Mutations in a nanobody against a Cytophagales DUF262 domain-containing protein

The starting design is a nanobody (VHH) that sits against a DUF262 domain-containing protein from Cytophagales, mainly through CDR2 and CDR3. All structures and binding outcomes here are predictions, with no experimental measurements behind them.

Target sequence: MLRFYLLADEAPNPQPTALERLPPAGELTEDSFAQLQHQRLVEGRLDYHTGFRWSSSAVQAKLQLLLQQFPQVRPATDPGATAEQQLLLILLNASAQHTGVFALAG

Starting nanobody: QVQLVESGGGMVQPGGSLRLSCAASGFTFKDAAMSWVRRAPGKGPEWVSDIIPGVDFTYYADSVKGRFTISRDNAKNTLYLQMNSLKPEDTALYYCVKLNIVLMGASESWGQGTQVTVSS

A model of the two together, with the target as the first chain:
Amino acid sequence: MLRFYLLADEAPNPQPTALERLPPAGELTEDSFAQLQHQRLVEGRLDYHTGFRWSSSAVQAKLQLLLQQFPQVRPATDPGATAEQQLLLILLNASAQHTGVFALAG
Amino acid sequence: QVQLVESGGGMVQPGGSLRLSCAASGFTFKDAAMSWVRRAPGKGPEWVSDIIPGVDFTYYADSVKGRFTISRDNAKNTLYLQMNSLKPEDTALYYCVKLNIVLMGASESWGQGTQVTVSS
């Protein structure tokens, strides 16, 4: 699972051991991550295994883009949730807290 | 605790207009994603419109697009649905819904609903 954590733009990248005690904002499977890359909601250059971050402004831009492509989408975490539903939950959490995110595969 | 109280429903003839209101309390209204959802007789819920704070986004179901307008007044903690050119198929209980976003989850808080009846 690729796990997303809320991260303020000014904060440094967290150490992986610090993340073990934090609840993620949401998660993506490797298949969902790849699907979102094909849909251009995740940058094609990003790698599932190496970690990355999105600034708060990138979160807002992606949230707007996601809702334009899937205007009926609702956030979900159940086993049947689609990739866009999982991403929406992540982006809404970060947007509500006015933060970016840090993503790392566990 | 979240409280949502809808009002403004009633009977109206086809082609008429109504404005629904939802008075909200118990949360930071300006930061909340809000929706109008309707339940027509014998049918499941239909998501009519959404408004998402922080981005310039509103959603309308195809059945109401161009006729209904969602809006919010953050100073009054009130959500609105302006309904124009009403049709008999718009007859339903209309609910104000708040999206609750938490880490690794989402849920919804629902009001009690206000009845809209469109008939000759």

Numbering is sequential along each chain, not by an antibody scheme. In CDR2, Val55 lies against target Gln60 and Leu63, Phe57 against target Leu67 and Pro71, and Tyr59 against target Pro71 and Gln72, following a helix into a loop. Further along that loop, target Arg74 meets the nanobody's Asp50 and framework Trp47. In CDR3, Leu99 and Ala106 touch target Pro75, Ile101 rests on another target helix, and Leu103 and Met104 reach the stretch around target Ala25.

Each mutant is made from, and compared with, the best design so far, called the parent sequence.

1. The first mutant has tyrosine in place of Asp31, a CDR1 residue that only grazes target His98. Computed binding goes down sharply, and the complex has no reliable pose. A bulky ring may fit poorly where a small acid sat, but so faint a contact does not explain the size of the drop.

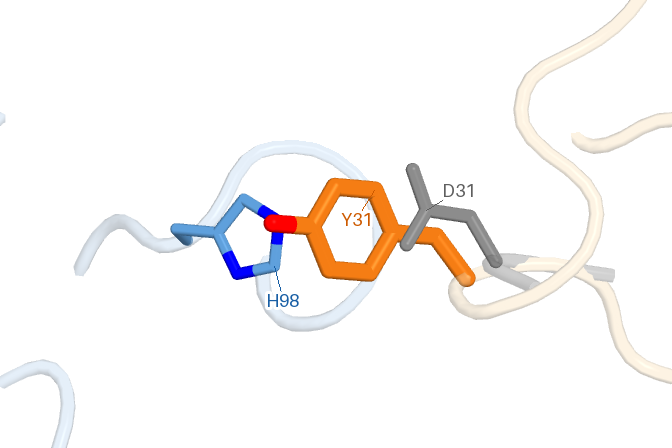
Tyrosine (orange) in place of Asp31 (gray), with target His98 in blue. Only one of the repeated predictions is pictured each time, with dashes for its possible hydrogen bonds; the description keeps to bonds found in a majority of the models.

2. Asparagine goes in place of Met104 in CDR3. The methionine lies along target Pro24, Ala25, Gly26 and Glu27, and its backbone hydrogen-bonds to that of Ala25. The predicted effect is negative, with no dependable placement to inspect. A short polar amide probably cannot cover this target strand as the long, flexible methionine does.

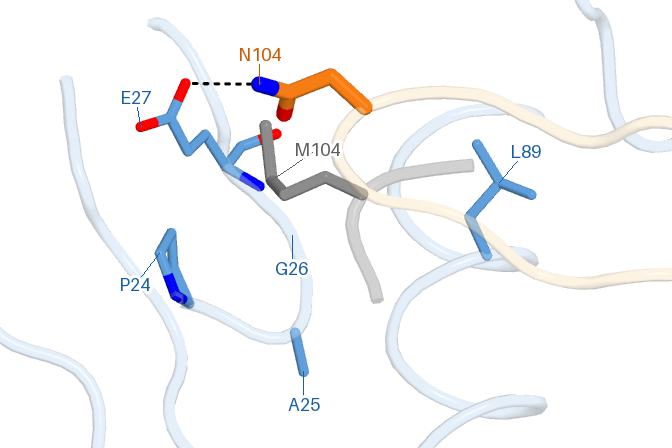
Asparagine in place of Met104, with target Pro24 to Glu27 and Leu89.

3. Back beside target His98, this mutant carries leucine in place of the lightly touching Asp31. Computed binding goes far down, and the new contacts are uncertain. Leucine is closer to aspartate in size than tyrosine is, which suggests that lost charge or polarity matters here beyond any problem of bulk.

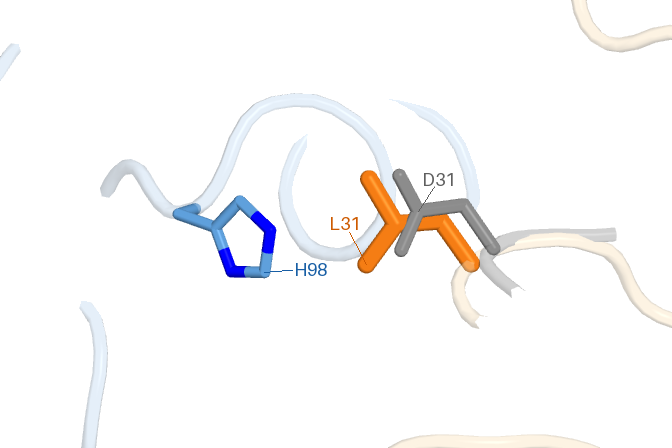
Leucine in place of Asp31, with target His98.

4. Two CDR3 mutations come together: asparagine in place of Val102 and glutamine in place of Leu103. The valine's backbone hydrogen-bonds to target Asn93, while the leucine touches target Leu6, Pro23 and Ala25. The predicted effect is strongly negative, and no convincing pose emerges. Two amides may be costly to pull out of water beside a largely nonpolar patch, though their effects cannot be separated.

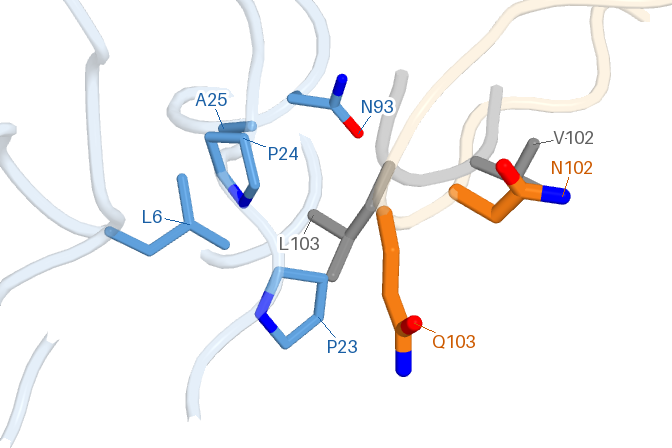
Asparagine in place of Val102 and glutamine in place of Leu103, with target Leu6, Pro23 to Ala25 and Asn93.

5. This mutant has histidine in place of Gly54 in CDR2 and threonine in place of Gly105 in CDR3. The first glycine just brushes target Gln60, and the second target Thr77 and Leu89. Computed binding goes up, and both mutations enter the parent sequence. His54 rests against target His98, while Thr105 has no lasting partner. Nanobody Asp31 now also presses on His98, and the backbone of Asp56 hydrogen-bonds to target Gln64. CDR3 gives up its backbone bonds to target Asn93 and Ala25, along with Leu103's contact with Ala25. Closer packing around His98 is a plausible reason for the gain, but neither mutation is tested alone.

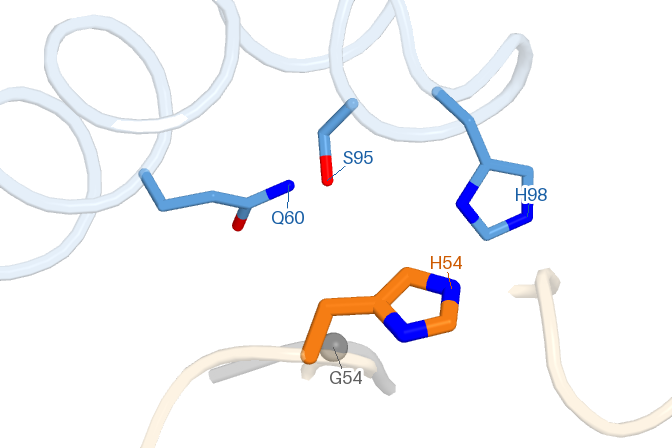
Histidine in place of Gly54, with target Gln60, Ser95 and His98.

6. Next is tyrosine in place of Phe57, whose ring sits on target Leu67 and Pro71. The predicted effect is negative. Tyr57 hydrogen-bonds to the backbone of both residues, and its packing shifts to target Leu67 and Gln68. The new bonds may not repay the cost of stripping water from the hydroxyl and losing the nonpolar contact with the proline.

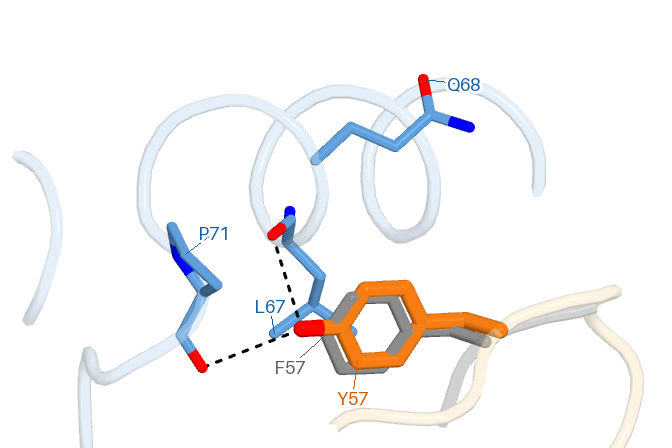
Tyrosine in place of Phe57, with target Leu67, Gln68 and Pro71.

7. Here asparagine stands in place of Ile52, another CDR2 residue leaning on target Leu67. Computed binding goes down steeply, leaving no trustworthy pose. Isoleucine probably helps Phe57 shield that helical leucine from water, a job poorly suited to a polar amide.

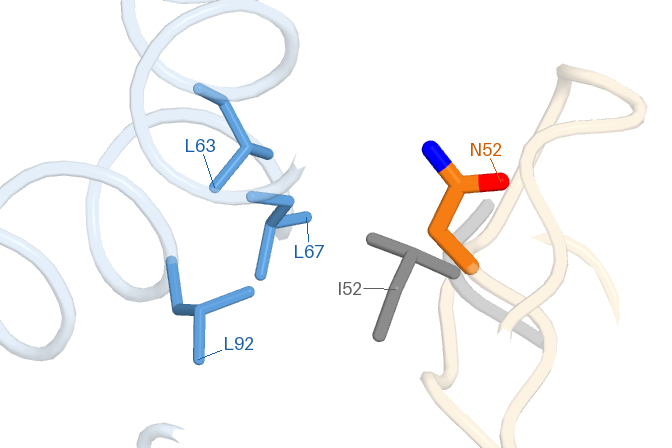
Asparagine in place of Ile52, overlaid on the parent pose, with target Leu63, Leu67 and Leu92.

8. With glutamine in place of Phe57, a flexible amide replaces the ring against target Leu67 and Pro71. The predicted effect is large and negative, and the nanobody cannot be placed with confidence. Since tyrosine costs less here, the position seems to prefer a ring, ideally a wholly nonpolar one.

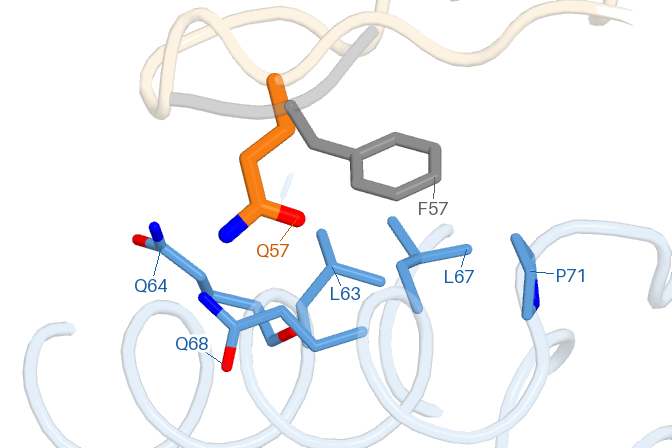
Glutamine in place of Phe57, overlaid on the parent pose, with target Leu63, Gln64, Leu67, Gln68 and Pro71.

9. This mutant combines arginine in place of Tyr59 with phenylalanine in place of Ile101. The tyrosine covers target Pro71 and Gln72 and hydrogen-bonds to the latter; the isoleucine contacts target Leu89, Leu92 and Asn93. Computed binding goes down. Arg59 lies against target Leu67 and Pro71 and bonds to the backbone of Pro71 and Val73. Phe101 keeps both leucines but trades target Asn93 for Pro75. Nanobody Trp47 shifts from target Arg74 to Gln72, and Phe57 from target Pro71 to Gln68. Nanobody Glu108 gains a salt bridge to Arg74, while Asp56 loses its bond to target Gln64. The rearranged interface presumably fits less well, through either mutation or both.

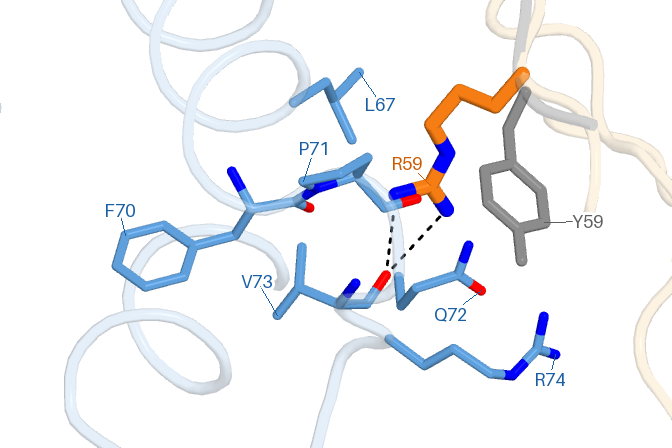
Arginine in place of Tyr59, with target Leu67 and Phe70 to Arg74.

10. Threonine goes in place of His54, which touches target His98, and lysine in place of Ile101, which touches target Leu89, Leu92 and Asn93. The predicted effect is heavily negative, with no settled pose. Burying a charge against two leucines would be expensive, but losing the histidine contact could contribute too.

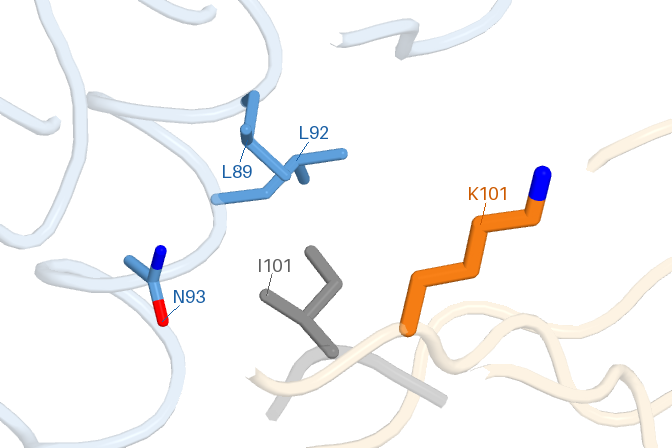
Lysine in place of Ile101, overlaid on the parent pose, with target Leu89, Leu92 and Asn93.

11. In CDR2, glycine in place of Asp50 accompanies leucine in place of Tyr59. The aspartate forms a salt bridge with target Arg74, and the tyrosine meets target Pro71 and Gln72. Computed binding goes down a long way, and no reliable contacts can be read. Removing a charge pair and a hydrogen-bonding ring probably loosens the hold on this target loop, though each mutation's share is unknown.

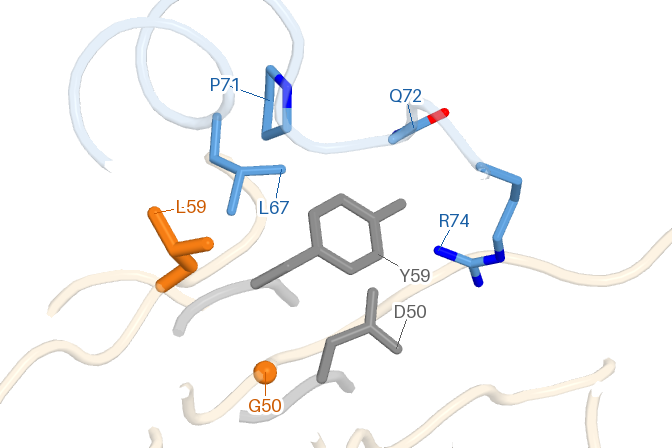
Glycine in place of Asp50 and leucine in place of Tyr59, with target Leu67, Pro71, Gln72 and Arg74.

12. Leucine in place of Asp31 returns, now in a parent sequence where the aspartate both touches and hydrogen-bonds to target His98. The predicted effect is negative. Leu31 stays against the histidine but cannot make that bond, and nanobody Asp56 loses its backbone bond to target Gln64. This supports the idea that His98 favors a polar partner here.

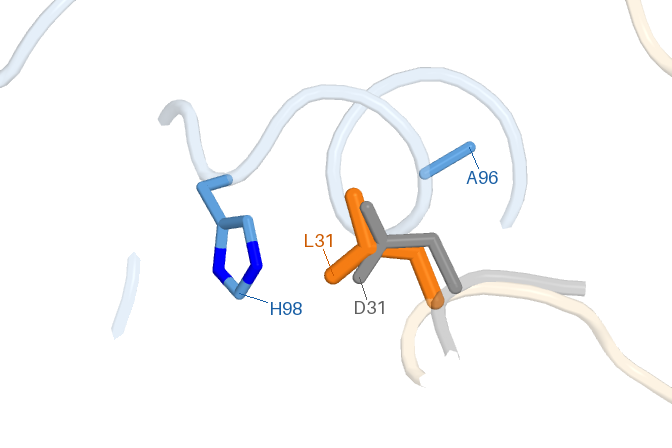
Leucine in place of Asp31, with target Ala96 and His98.

13. This mutant puts aspartate in place of Leu103, whose remaining contact is target Pro23. Computed binding goes down markedly, and the pose becomes uncertain. A likely cause is a carboxylate brought near a nonpolar proline with nothing to compensate its charge.

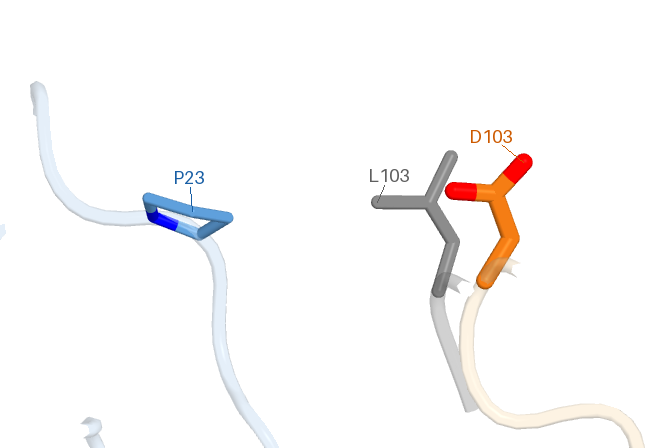
Aspartate in place of Leu103, with target Pro23.

14. Phenylalanine in place of Tyr59 removes the hydroxyl from a residue that rests on target Pro71 and Gln72 and hydrogen-bonds to Gln72. The predicted effect is strongly negative, without a credible pose. A polar group appears useful along this loop, consistent with the bonds arginine makes from the same position, although one lost bond may not explain so large a change.

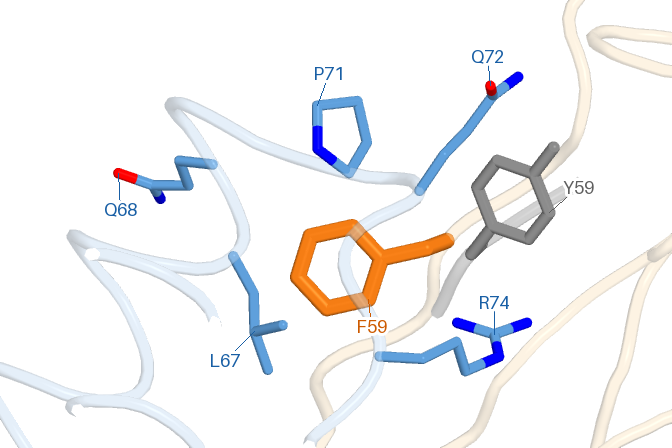
Phenylalanine in place of Tyr59, with target Leu67, Gln68, Pro71, Gln72 and Arg74.

15. Glycine in place of Leu103 removes the side chain that touches target Pro23. Computed binding goes up, so the mutation joins the parent sequence. The backbone of Gly103 hydrogen-bonds to target Asn93, perhaps because the more flexible loop can turn toward that helix. The leucine contact looks dispensable, suggesting that aspartate's penalty comes from what it adds.

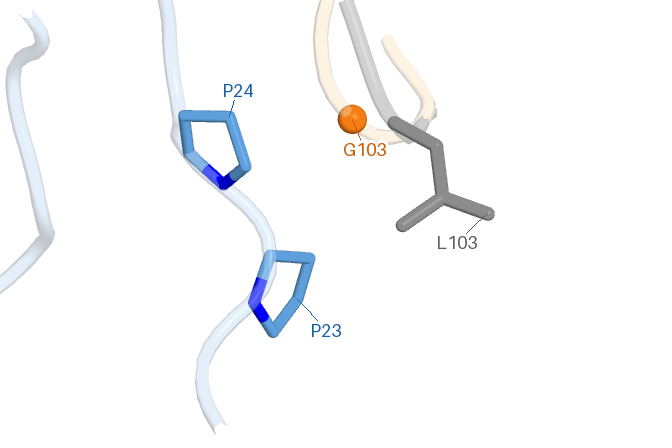
Glycine in place of Leu103, with target Pro23 and Pro24.

16. Tyrosine in place of Phe57 is now paired with threonine in place of Ser107 in CDR3. The phenylalanine sits on target Leu67 and Pro71, and the serine scarcely reaches target Thr77. Computed binding goes down. Tyr57 again lies against target Leu67 and Gln68, bonding to the Leu67 backbone, while Thr107 finds no stable contact. Given mutant 6, the tyrosine is the likelier cause.

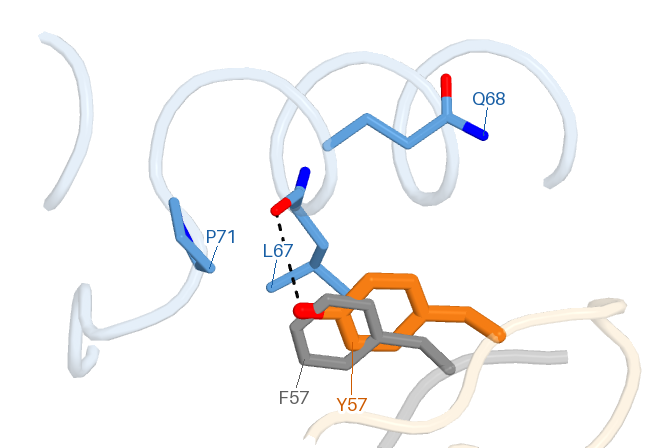
Tyrosine in place of Phe57, with target Leu67, Gln68 and Pro71.

17. Tyrosine goes in place of Glu108, a CDR3 residue with no persistent target contact in the parent sequence. The predicted effect is strongly positive, and the mutation is kept. Tyr108 settles against target Thr77, probably extending the covered surface along the loop that carries Arg74 and Pro75. Removing an unpaired charge may also help.

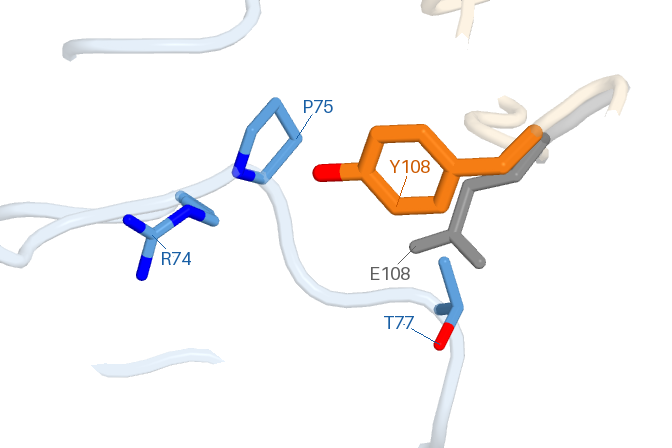
Tyrosine in place of Glu108, with target Arg74, Pro75 and Thr77.

Mutant 17 is the best design overall, with computed binding far above the start and a confidently predicted interface. It carries histidine in place of Gly54, glycine in place of Leu103, threonine in place of Gly105 and tyrosine in place of Glu108.

Final nanobody: QVQLVESGGGMVQPGGSLRLSCAASGFTFKDAAMSWVRRAPGKGPEWVSDIIPHVDFTYYADSVKGRFTISRDNAKNTLYLQMNSLKPEDTALYYCVKLNIVGMTASYSWGQGTQVTVSS

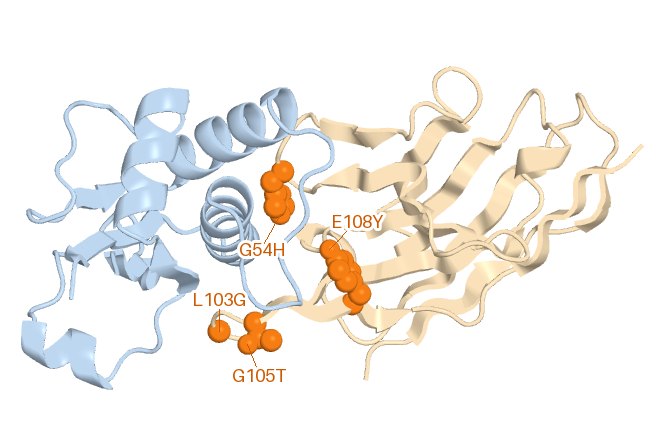
The whole final complex, with the target in pale blue, the nanobody in pale orange and side chains that differ from the start as orange spheres.

Against this target, the predictions favor nonpolar side chains on the helical leucines: Ile52 and Phe57 at target Leu67, and probably Ile101 at target Leu89 and Leu92, though that position is never changed alone. Around target His98, they favor a small polar partner, Asp31, with His54 alongside. The target loop from Pro71 to Thr77 suits a mixture of a hydroxyl-bearing ring at nanobody position 59, tyrosine at 108, and probably an acid at 50 facing target Arg74. Tyr59 keeps its packing in the final model but not its hydrogen bond, so the hydroxyl's role remains uncertain. CDR3 also does best with a flexible Gly103 near target Asn93 and a long Met104 along the target strand.

The predictions argue against hydrophobic or aromatic replacements for Asp31, amides at nanobody positions 52, 57 and 104, and an acid at 103. They also disfavor treating the two aromatic rings as interchangeable: position 57 prefers phenylalanine even though tyrosine adds hydrogen bonding, while position 59 prefers tyrosine.